# Antibody Fv design against a DUF2185 domain-containing protein

The target is a DUF2185 domain-containing protein from Actinokineospora alba: MGAMKSKPKPSRKVYTTKPVVEGERVVWVCHDEDGDWQFFGETYVCEDDGRIIHLGHLLDQDESLRQVLHMPIGFAATRNDETSGWDIAPYEEDDDDEED

The starting Fv, numbered sequentially along each chain: VH: QVQLQQSGTELKKPGASVKISCKATGYSLEYDATEWIKQRPGHGLEWIGEIVAHDGRSNYNENFKGKATFTANTSSNTVYMQLSSLTSEDSAVYYCARLLWGGKLDYWGQGTLVTVSA VL: DIVMTQSQKFMSTSVGDRVSVTCKASQNIYSNVAWYQEKPGQSPKTLIYSATNRASGVPDRFTGSASGTDFTLTITNVQSEDLAEYFCQQSYDDDITFGGGTKLEIK

Backbone model:
């Protein structure tokens, strides 16, 4: 039997935002339908403020992110503040790409 | 306007080293992955690796470990690739490119031709 | 490493035609594919990302599609300026890999 899929490694490229890279706390993590990882803070950003960095950078900033790295594809994790644990549930995308 | 400007053509002898620069204008490359890509004449594209300039974190294609080394100077908004112990197999055009959301290489430098001959 | 295979190295077509450039991934990479156009003497230009999304400024005659591990760039109403080499690329893995390229000739 081959090795089971493990958590993403620190070298994994992940999607995030400029505020998060600059220190804003991550409050939403998604392991999306494409197998990508997204790490967002509270600040809504436009596409120009999206960043692609190595996971290790975010882990150096916030060790608590390790708590959600076991999420299977199709799940997202949210938290309200630093004392809240992560609320993990299936990811549901808004219908913003459908006009009819 | 976003642009990546690379240093010029290099003519080298086997065993030498070369250092290629890639300067960004119109954006800060500090918190973005910058990719390095090799293209031999008449061949496809080969990913060498990437650097995030803020802390110098780099990820290398295994085939280029020991060959390529990335560095950065954030105050000049520039990343560098050094190729060591050059052989004729290193003769190629080398690109830097900006990686954006969706995994796309949205902006490419103009390319740097390196020719290695005795 | 994830291998991206473009089995057709050369293709020939005529202005006004429809042509499809194919690329096969060696494993499931979901929609993590981009397509590039490289014209003679120019750096590569992004056409498609995330398998189906057109990059800014790319005409709608360029479309991307996916079926399992088979990815397709389709060009309708081919124009003379579409003379180029086309590459697929995966970004699912930590390493980026490219297809070998497909050169499109316009008769």
């Amino acid at each position: 039997m081959g090795a089971m899929k493990s958590k993403p490694k620190p070298s994994r490229k992940v999607y995030t935002t400029k505020p998060v890279v600059e220190g804003e706390r991550v409050v939403w993590v998604c392991h999306d339908e494409d197998g990508d990882w997204q790490f967002f803070g509270e600040t809504y950003v436009c596409e120009d403020d999206g960043r692609i960095i190595h996971l290790g950078h975010l882990l150096d900033q916030d060790e608590s992110l390790r708590q959600v790295l076991h999420m299977p594809i199709g799940f997202a994790a949210t938290r309200n503040d630093e004392t809240s644990g992560w609320d993990i549930a299936p990811y549901e995308e808004d219908d913003d790409d459908e006009e009819d | 306007q976003v642009q990546l400007q690379q240093s010029g053509t290099e003519l080298k002898k086997p065993g030498a080293s070369v250092k290629i620069s890639c300067k960004a204008t119109g954006y800060s490359l500090e918190y973005d992955a910058t990719e390095w890509i090799k293209q031999r004449p008449g061949h496809g594209l080969e990913w060498i690796g990437e650097i995030v300039a803020h802390d110098g974190r780099s990820n290398y294609n295994e085939n280029f470990k020991g060959k390529a080394t990335f560095t950065a100077n954030t105050s000049s908004n520039t990343v560098y690739m050094q190729l060591s112990s050059l052989t004729s197999e290193d003769s190629a055009v080398y690109y830097c490119a900006r990686l954006l959301w969706g995994g796309k290489l949205d902006y490419w430098g103009q390319g740097t031709l390196v020719t290695v001959s005795a | 490493d994830i291998v991206m295979t473009q089995s057709q190295k050369f293709m020939s077509t005529s202005v006004g035609d429809r042509v499809s450039v194919t690329c096969k991934a060696s494993q499931n990479i979901y929609s993590n594919v981009a397509w590039y156009q490289e014209k003679p003497g120019q750096s590569p230009k992004t056409l498609i990302y995330s398998a189906t999304n057109r990059a800014s400024g790319v005409p709608d005659r360029f479309t991307g599609s996916a079926s399992g591990t088979d990815f397709t760039l389709t060009i309708t109403n081919v124009q003379s300026e579409d003379l180029a080499e086309y590459f697929c690329q995966q970004s699912y893995d930590d390493d980026i890999t490219f297809g070998g390229g497909t050169k499109l000739e316009i008769k």

Every structure and binding outcome below comes from computation, and none has been measured in an experiment.

## 1. Heavy-chain R57→E

Heavy-chain R57→E is expected to hurt, so the parent sequence, the best design so far, stays. In CDR-H2, the arginine rests against target G56 and forms a salt bridge with target D60. The candidate has no reliable modelled pose, but the charge reversal probably turns attraction to that aspartate into repulsion.

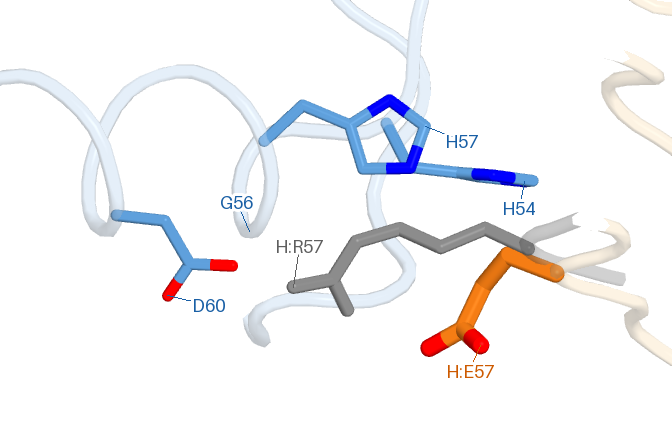
Heavy-chain R57→E with target H54, G56, H57 and D60, showing the old side chain in gray, the new one in orange and target residues in blue. Here and below, any dashes link polar atoms that lie close in one sampled model; the text goes by what most predictions agree on, which may be fewer bonds.

## 2. Light-chain Y30→T

The CDR-L1 change light-chain Y30→T is expected to hurt and is dropped. The tyrosine lies against target D34 and I73, and with threonine the complex cannot be placed with confidence. A short, branched side chain likely fails to reach the surface that the ring covers.

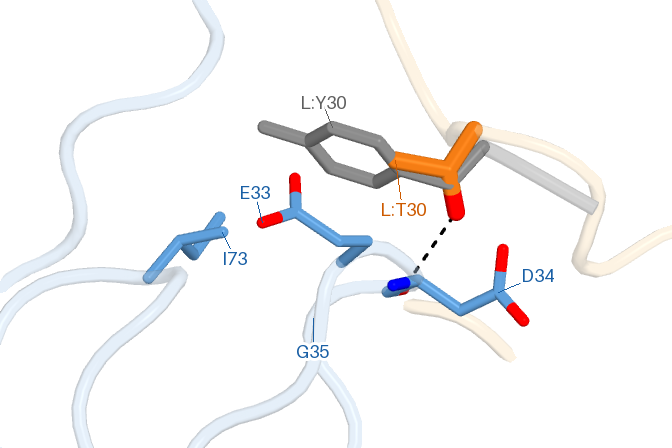
Light-chain Y30→T with target E33, D34, G35 and I73.

## 3. Heavy-chain E35→D + G102→A

Together, heavy-chain E35→D + G102→A are expected to hurt, and neither is kept. In the parent sequence, E35 in CDR-H1 only grazes target K13, as G102 in CDR-H3 does target Y15. One change shortens an acid and the other adds a methyl group to a flexible loop position. The candidate's pose is uncertain, and such faint contacts do not reveal which change is responsible.

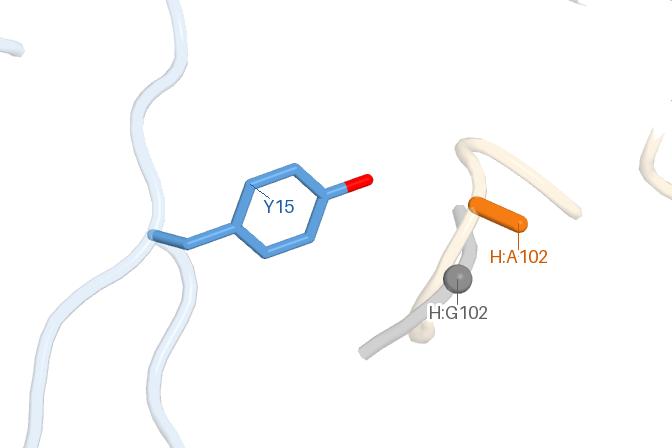
Heavy-chain G102→A with target Y15.

## 4. Light-chain I96→R

Light-chain I96→R is expected to make little difference, and the parent sequence stands. This CDR-L3 position goes from brushing target K13 to packing against it, which brings positive charges together. Heavy-chain W101 also loses its contact with target I52 and its hydrogen bond to the target R51 backbone, while light-chain D94 stops packing against target S11. These costs may cancel the added contact.

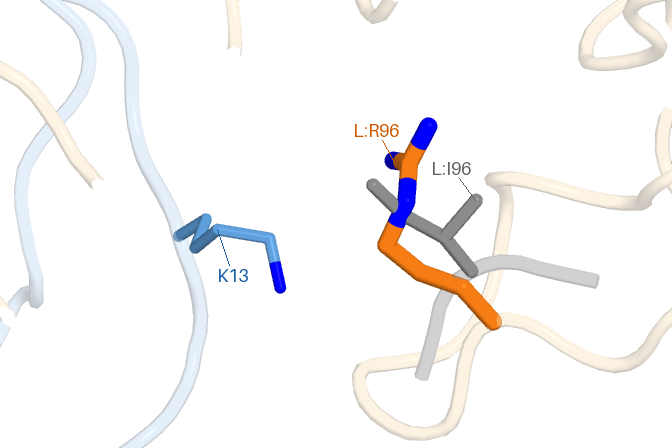
Light-chain I96→R with target K13.

## 5. Light-chain S31→G + Y49→I

No clear effect is expected from light-chain S31→G + Y49→I, and the pair is set aside. Glycine removes the CDR-L1 serine's hydrogen bond to target D34, and the bond from heavy-chain D55 to target H57 also disappears. Framework position 49 has no lasting target contact with either side chain. Neither hydrogen bond appears essential here.

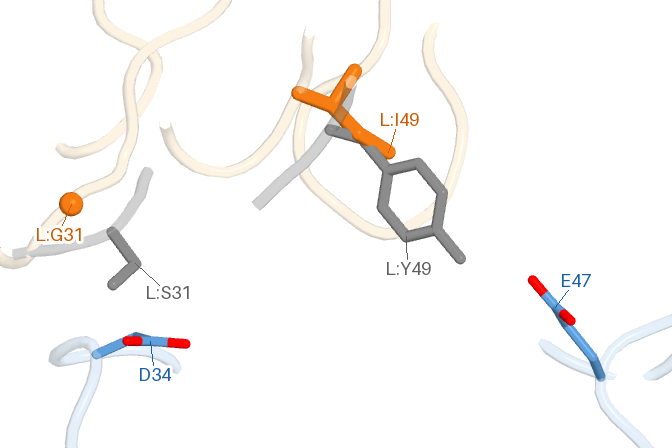
Light-chain S31→G + Y49→I with target D34 and E47.

## 6. Heavy-chain E50→Q

Heavy-chain E50→Q, in CDR-H2, is expected to hurt, so glutamate stays. It packs against target K13 and H54, forming a salt bridge with the lysine and a hydrogen bond with the histidine. Glutamine has nearly the same shape and can still hydrogen-bond, yet gives no dependable pose. This suggests that the negative charge itself matters.

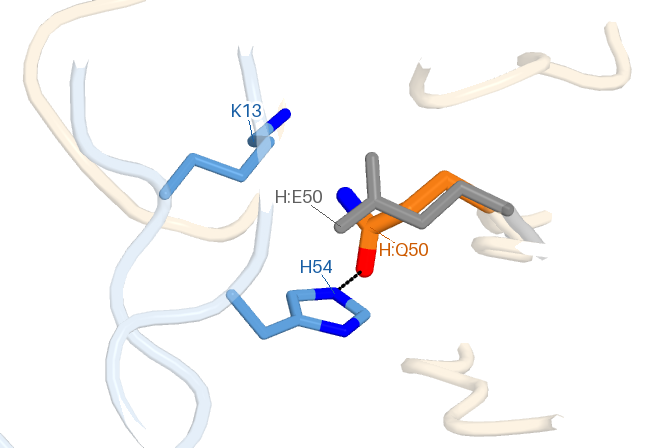
Heavy-chain E50→Q with target K13 and H54.

## 7. Light-chain S31→A

Light-chain S31→A is expected to be neutral and is not adopted. Without the hydroxyl, the hydrogen bond to target D34 becomes a glancing contact. This agrees with the glycine in candidate 5: the bond seems to contribute little, perhaps because water can satisfy the aspartate just as well.

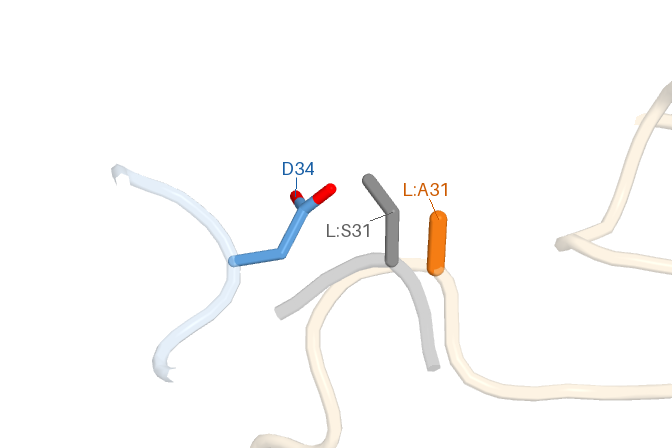
Light-chain S31→A with target D34.

## 8. Heavy-chain S58→Y + G103→Y

The pair heavy-chain S58→Y + G103→Y is expected neither to help nor to hurt, leaving the parent sequence in place. Position 58 in CDR-H2 skims target H54 before and after. In CDR-H3, where glycine only brushes target Y15 and I52, Y103 packs against both and against target K13, whose backbone it also hydrogen-bonds.

Meanwhile, heavy-chain W101 loses its hold on target I52 and its bond to the target R51 backbone, and light-chain D94 loses its packing against target S11. The new ring seems to trade one set of contacts for another.

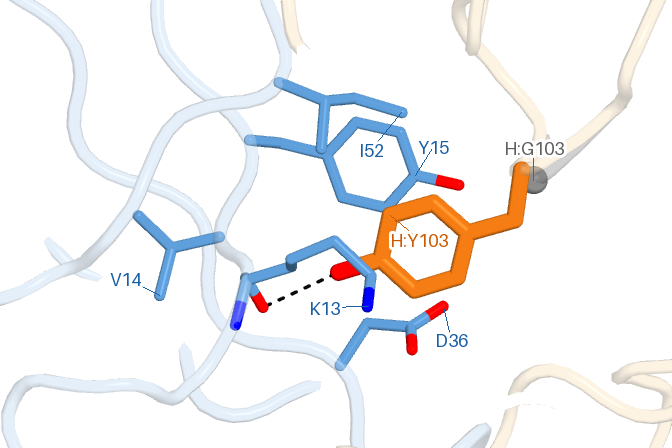
Heavy-chain G103→Y with target K13, V14, Y15, D36 and I52.

## 9. Heavy-chain Y31→E + light-chain N32→Y

Heavy-chain Y31→E + light-chain N32→Y is expected to hurt badly and is discarded. In the parent sequence, the CDR-H1 tyrosine covers target V21 and E22, and the CDR-L1 asparagine hydrogen-bonds to the target D34 backbone. No trustworthy pose emerges for the candidate. Glutamate could be repelled by target E22 while giving up the ring's packing, and the new tyrosine could crowd the region around target D34. The two effects cannot be separated.

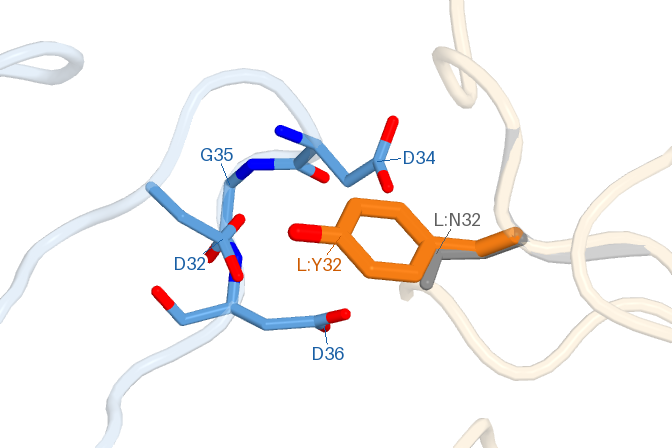
Light-chain N32→Y, overlaid on the parent sequence's pose, with target D32, D34, G35 and D36.

## 10. Heavy-chain N59→T

In CDR-H2, heavy-chain N59→T is expected to hurt and goes no further. The asparagine makes only marginal contact with target S11 and H54, and the candidate's placement is unresolved. The contacts do not explain this result, although a branched threonine might disturb the local conformation.

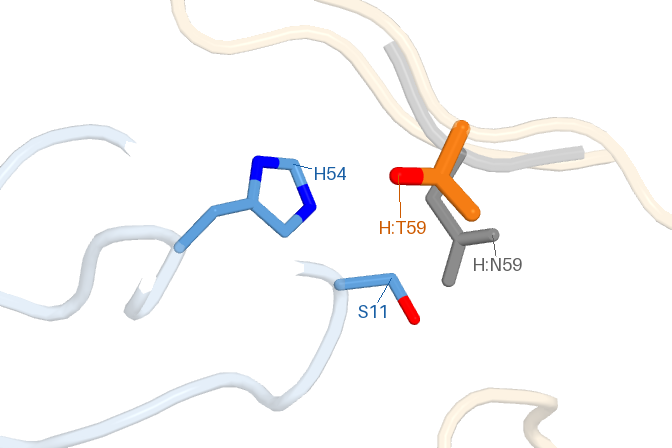
Heavy-chain N59→T with target S11 and H54.

## 11. Heavy-chain S58→A

Expected binding is about the same with heavy-chain S58→A, so serine remains. Both side chains just reach target H54, and the only loss is the packing of light-chain D94 against target S11. Together with the tyrosine in candidate 8, this suggests that the position is fairly indifferent to size.

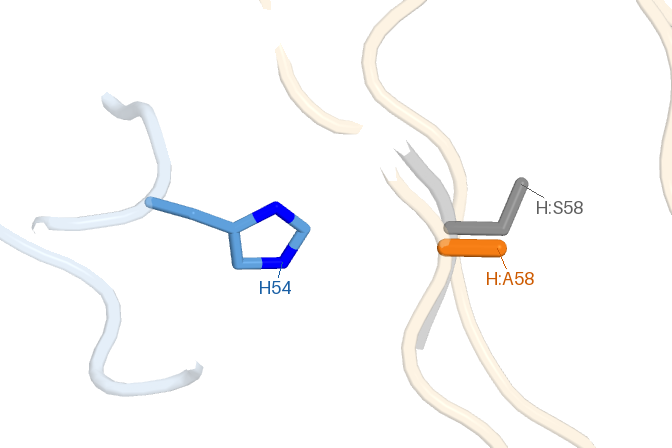
Heavy-chain S58→A with target H54.

## 12. Heavy-chain G102→M + light-chain Y49→F

Heavy-chain G102→M + light-chain Y49→F is expected to have little net effect and is not carried forward. The backbone of heavy-chain M102 hydrogen-bonds to target Y15, which glycine only grazes. Its neighbor W101, however, loses its packing against target F40 and its bond to the target R51 backbone, plausibly offsetting the gain. Light-chain position 49 again makes no consistent contact.

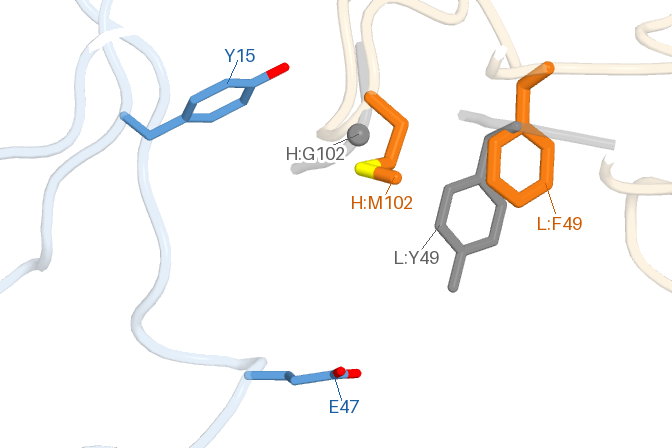
Heavy-chain G102→M + light-chain Y49→F with target Y15 and E47.

## 13. Heavy-chain G103→A + light-chain N32→H

Heavy-chain G103→A + light-chain N32→H is expected to help, and this candidate becomes the parent sequence. In place of asparagine's bond to the target D34 backbone, histidine packs against target D34 and D36 and hydrogen-bonds to the latter. The alanine, like glycine, only brushes target Y15 and I52. Heavy-chain R57 gains a bond to the target G56 backbone, while heavy-chain W101 loses its target I52 contact and R51 backbone bond.

A compact ring that donates hydrogen bonds plausibly suits this acidic patch, but neither change is tested alone, so the credit belongs to the pair.

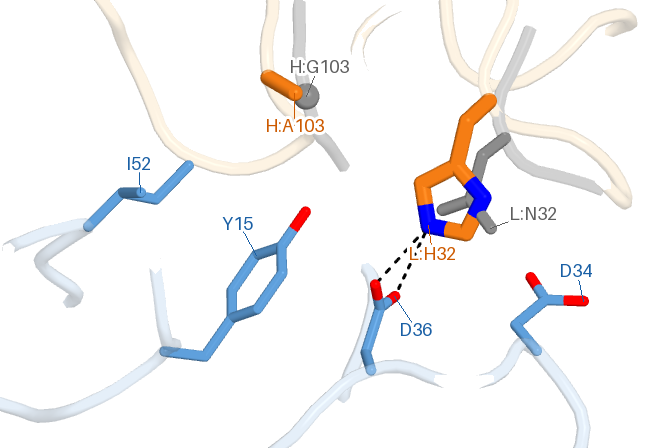
Light-chain N32→H + heavy-chain G103→A with target Y15, D34, D36 and I52.

## 14. Light-chain N53→Q

Against the new parent sequence, light-chain N53→Q is expected to be neutral and is left out. Neither amide makes a persistent target contact from this CDR-L2 position, so the extra methylene presumably has nothing to act on.

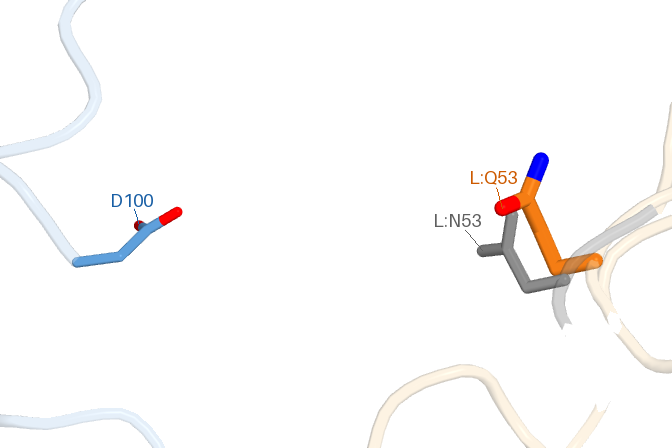
Light-chain N53→Q with target D100.

## 15. Heavy-chain W101→L + G102→E

The CDR-H3 changes heavy-chain W101→L + G102→E are expected to hurt, and both are dropped. Tryptophan spans target Y15, F40, G50 and R51. Leucine keeps the last two and picks up target I52, but loses both aromatic partners. Glutamate, like glycine, only skims target Y15 and I52, and light-chain S31 loses its bond to target D34. Lost aromatic packing is a likely cause, though the added charge may also contribute.

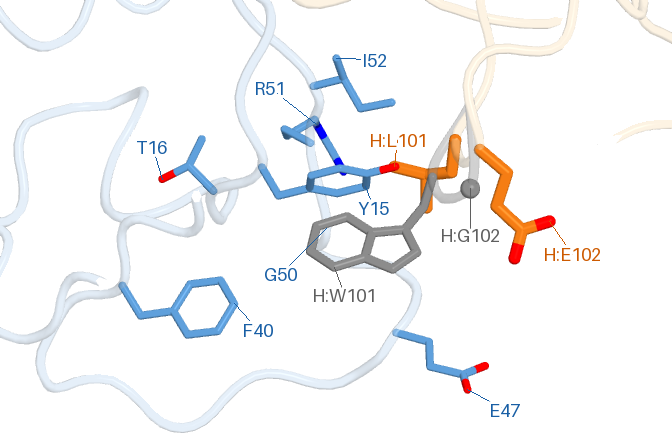
Heavy-chain W101→L + G102→E with target Y15, F40, G50, R51 and I52 among the residues drawn.

## 16. Heavy-chain A33→M

Heavy-chain A33→M is expected to help greatly and joins the parent sequence. Alanine at this CDR-H1 position scarcely reaches target I52, whereas methionine packs against K13, I53 and H54 on the target's strands. Its long, flexible, nonpolar side chain probably fills space that alanine leaves empty, and no contacts are lost elsewhere. As the only change in this candidate, it accounts for the gain.

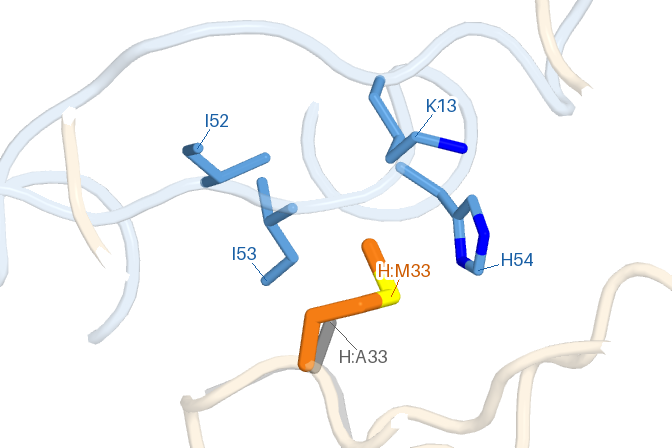
Heavy-chain A33→M with target K13, I52, I53 and H54.

## 17. Light-chain Y92→I

Little is expected to change with light-chain Y92→I, so the parent sequence keeps its tyrosine. The CDR-L3 ring lightly touches target R12 and D34, and isoleucine retains only the faint R12 contact. The position appears to contribute little with either residue.

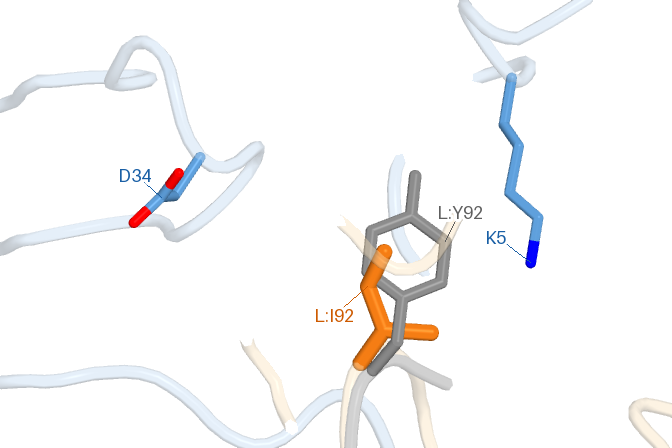
Light-chain Y92→I with target K5 and D34.

## 18. Heavy-chain H54→G + K104→R + light-chain I96→F

The combination heavy-chain H54→G + K104→R + light-chain I96→F is expected to help, and all three changes are kept. Glycine in CDR-H2 gives up a faint contact with target H57. In CDR-H3, arginine forms a salt bridge with target E47, where lysine has no stable partner. Phenylalanine packs against target K13, replacing an isoleucine with no steady contact in this parent sequence. Heavy-chain D55 also gains packing against target H57, and light-chain D94 against target R12.

An uncharged ring may suit the lysine's hydrocarbon stem better than the arginine of candidate 4 does, but each change's share of the gain is unknown.

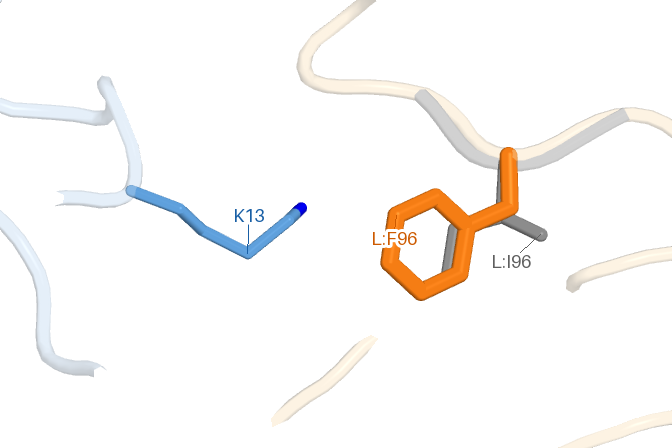
Light-chain I96→F with target K13.

## The final design

Candidate 18 is the best overall, with predicted binding far better than at the start and a confidently modelled interface. It carries heavy-chain A33→M + H54→G + G103→A + K104→R and light-chain N32→H + I96→F.

Its sequence: VH: QVQLQQSGTELKKPGASVKISCKATGYSLEYDMTEWIKQRPGHGLEWIGEIVAGDGRSNYNENFKGKATFTANTSSNTVYMQLSSLTSEDSAVYYCARLLWGARLDYWGQGTLVTVSA VL: DIVMTQSQKFMSTSVGDRVSVTCKASQNIYSHVAWYQEKPGQSPKTLIYSATNRASGVPDRFTGSASGTDFTLTITNVQSEDLAEYFCQQSYDDDFTFGGGTKLEIK

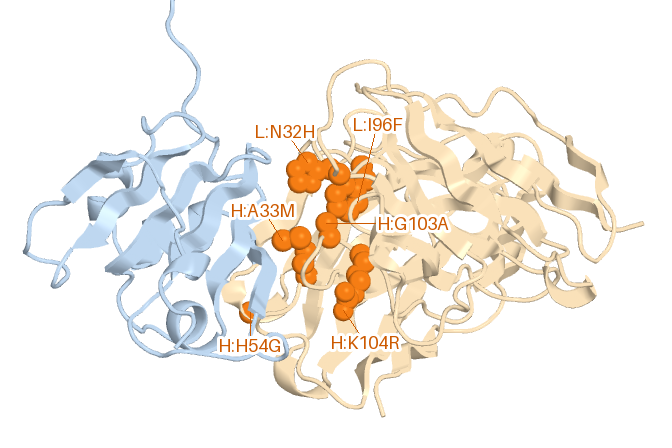
The whole final complex, with the target in pale blue, the binder in pale orange and side chains that differ from the start as orange spheres.

## What this target wants from a binder

The predictions favor close packing around target K13 and the I52–H54 strand. A long, nonpolar side chain at heavy-chain 33 is the clearest gain, and heavy-chain 50 appears to need its negative charge. Heavy-chain L99 covers target I52, light-chain F96 lies against target K13, and light-chain D94 holds target S11 through K13.

Around this center, the predictions favor aromatic rings: heavy-chain W101 against target Y15, F40, E47, G50 and R51, heavy-chain Y31 against target V21, E22 and H57, and light-chain Y30 against target D34. They also favor complementary charges, with heavy-chain R57, R104 and D32 facing target D60, E47 and R51, respectively. Of these rings and charges, only light-chain Y30 and heavy-chain R57 are tested alone. Histidine at light-chain 32 is part of a favorable pair, although in the final model it bonds to the target D34 backbone instead of D36. Heavy-chain R98 sits near the like-charged target R51, a possible cost that remains untested.

The predictions argue against neutralizing heavy-chain E50, reversing the charge of heavy-chain R57, replacing those three rings with smaller side chains, or placing threonine at heavy-chain 59. Added bulk at heavy-chain 102 or 103 shows no net benefit when it is as large as methionine or tyrosine. Heavy-chain 58 and light-chain 31, 49, 53 and 92 tolerate the changes tried but gain nothing from them. The strongest predicted move is to extend a small side chain onto nearby target surface while leaving its neighbors' contacts intact.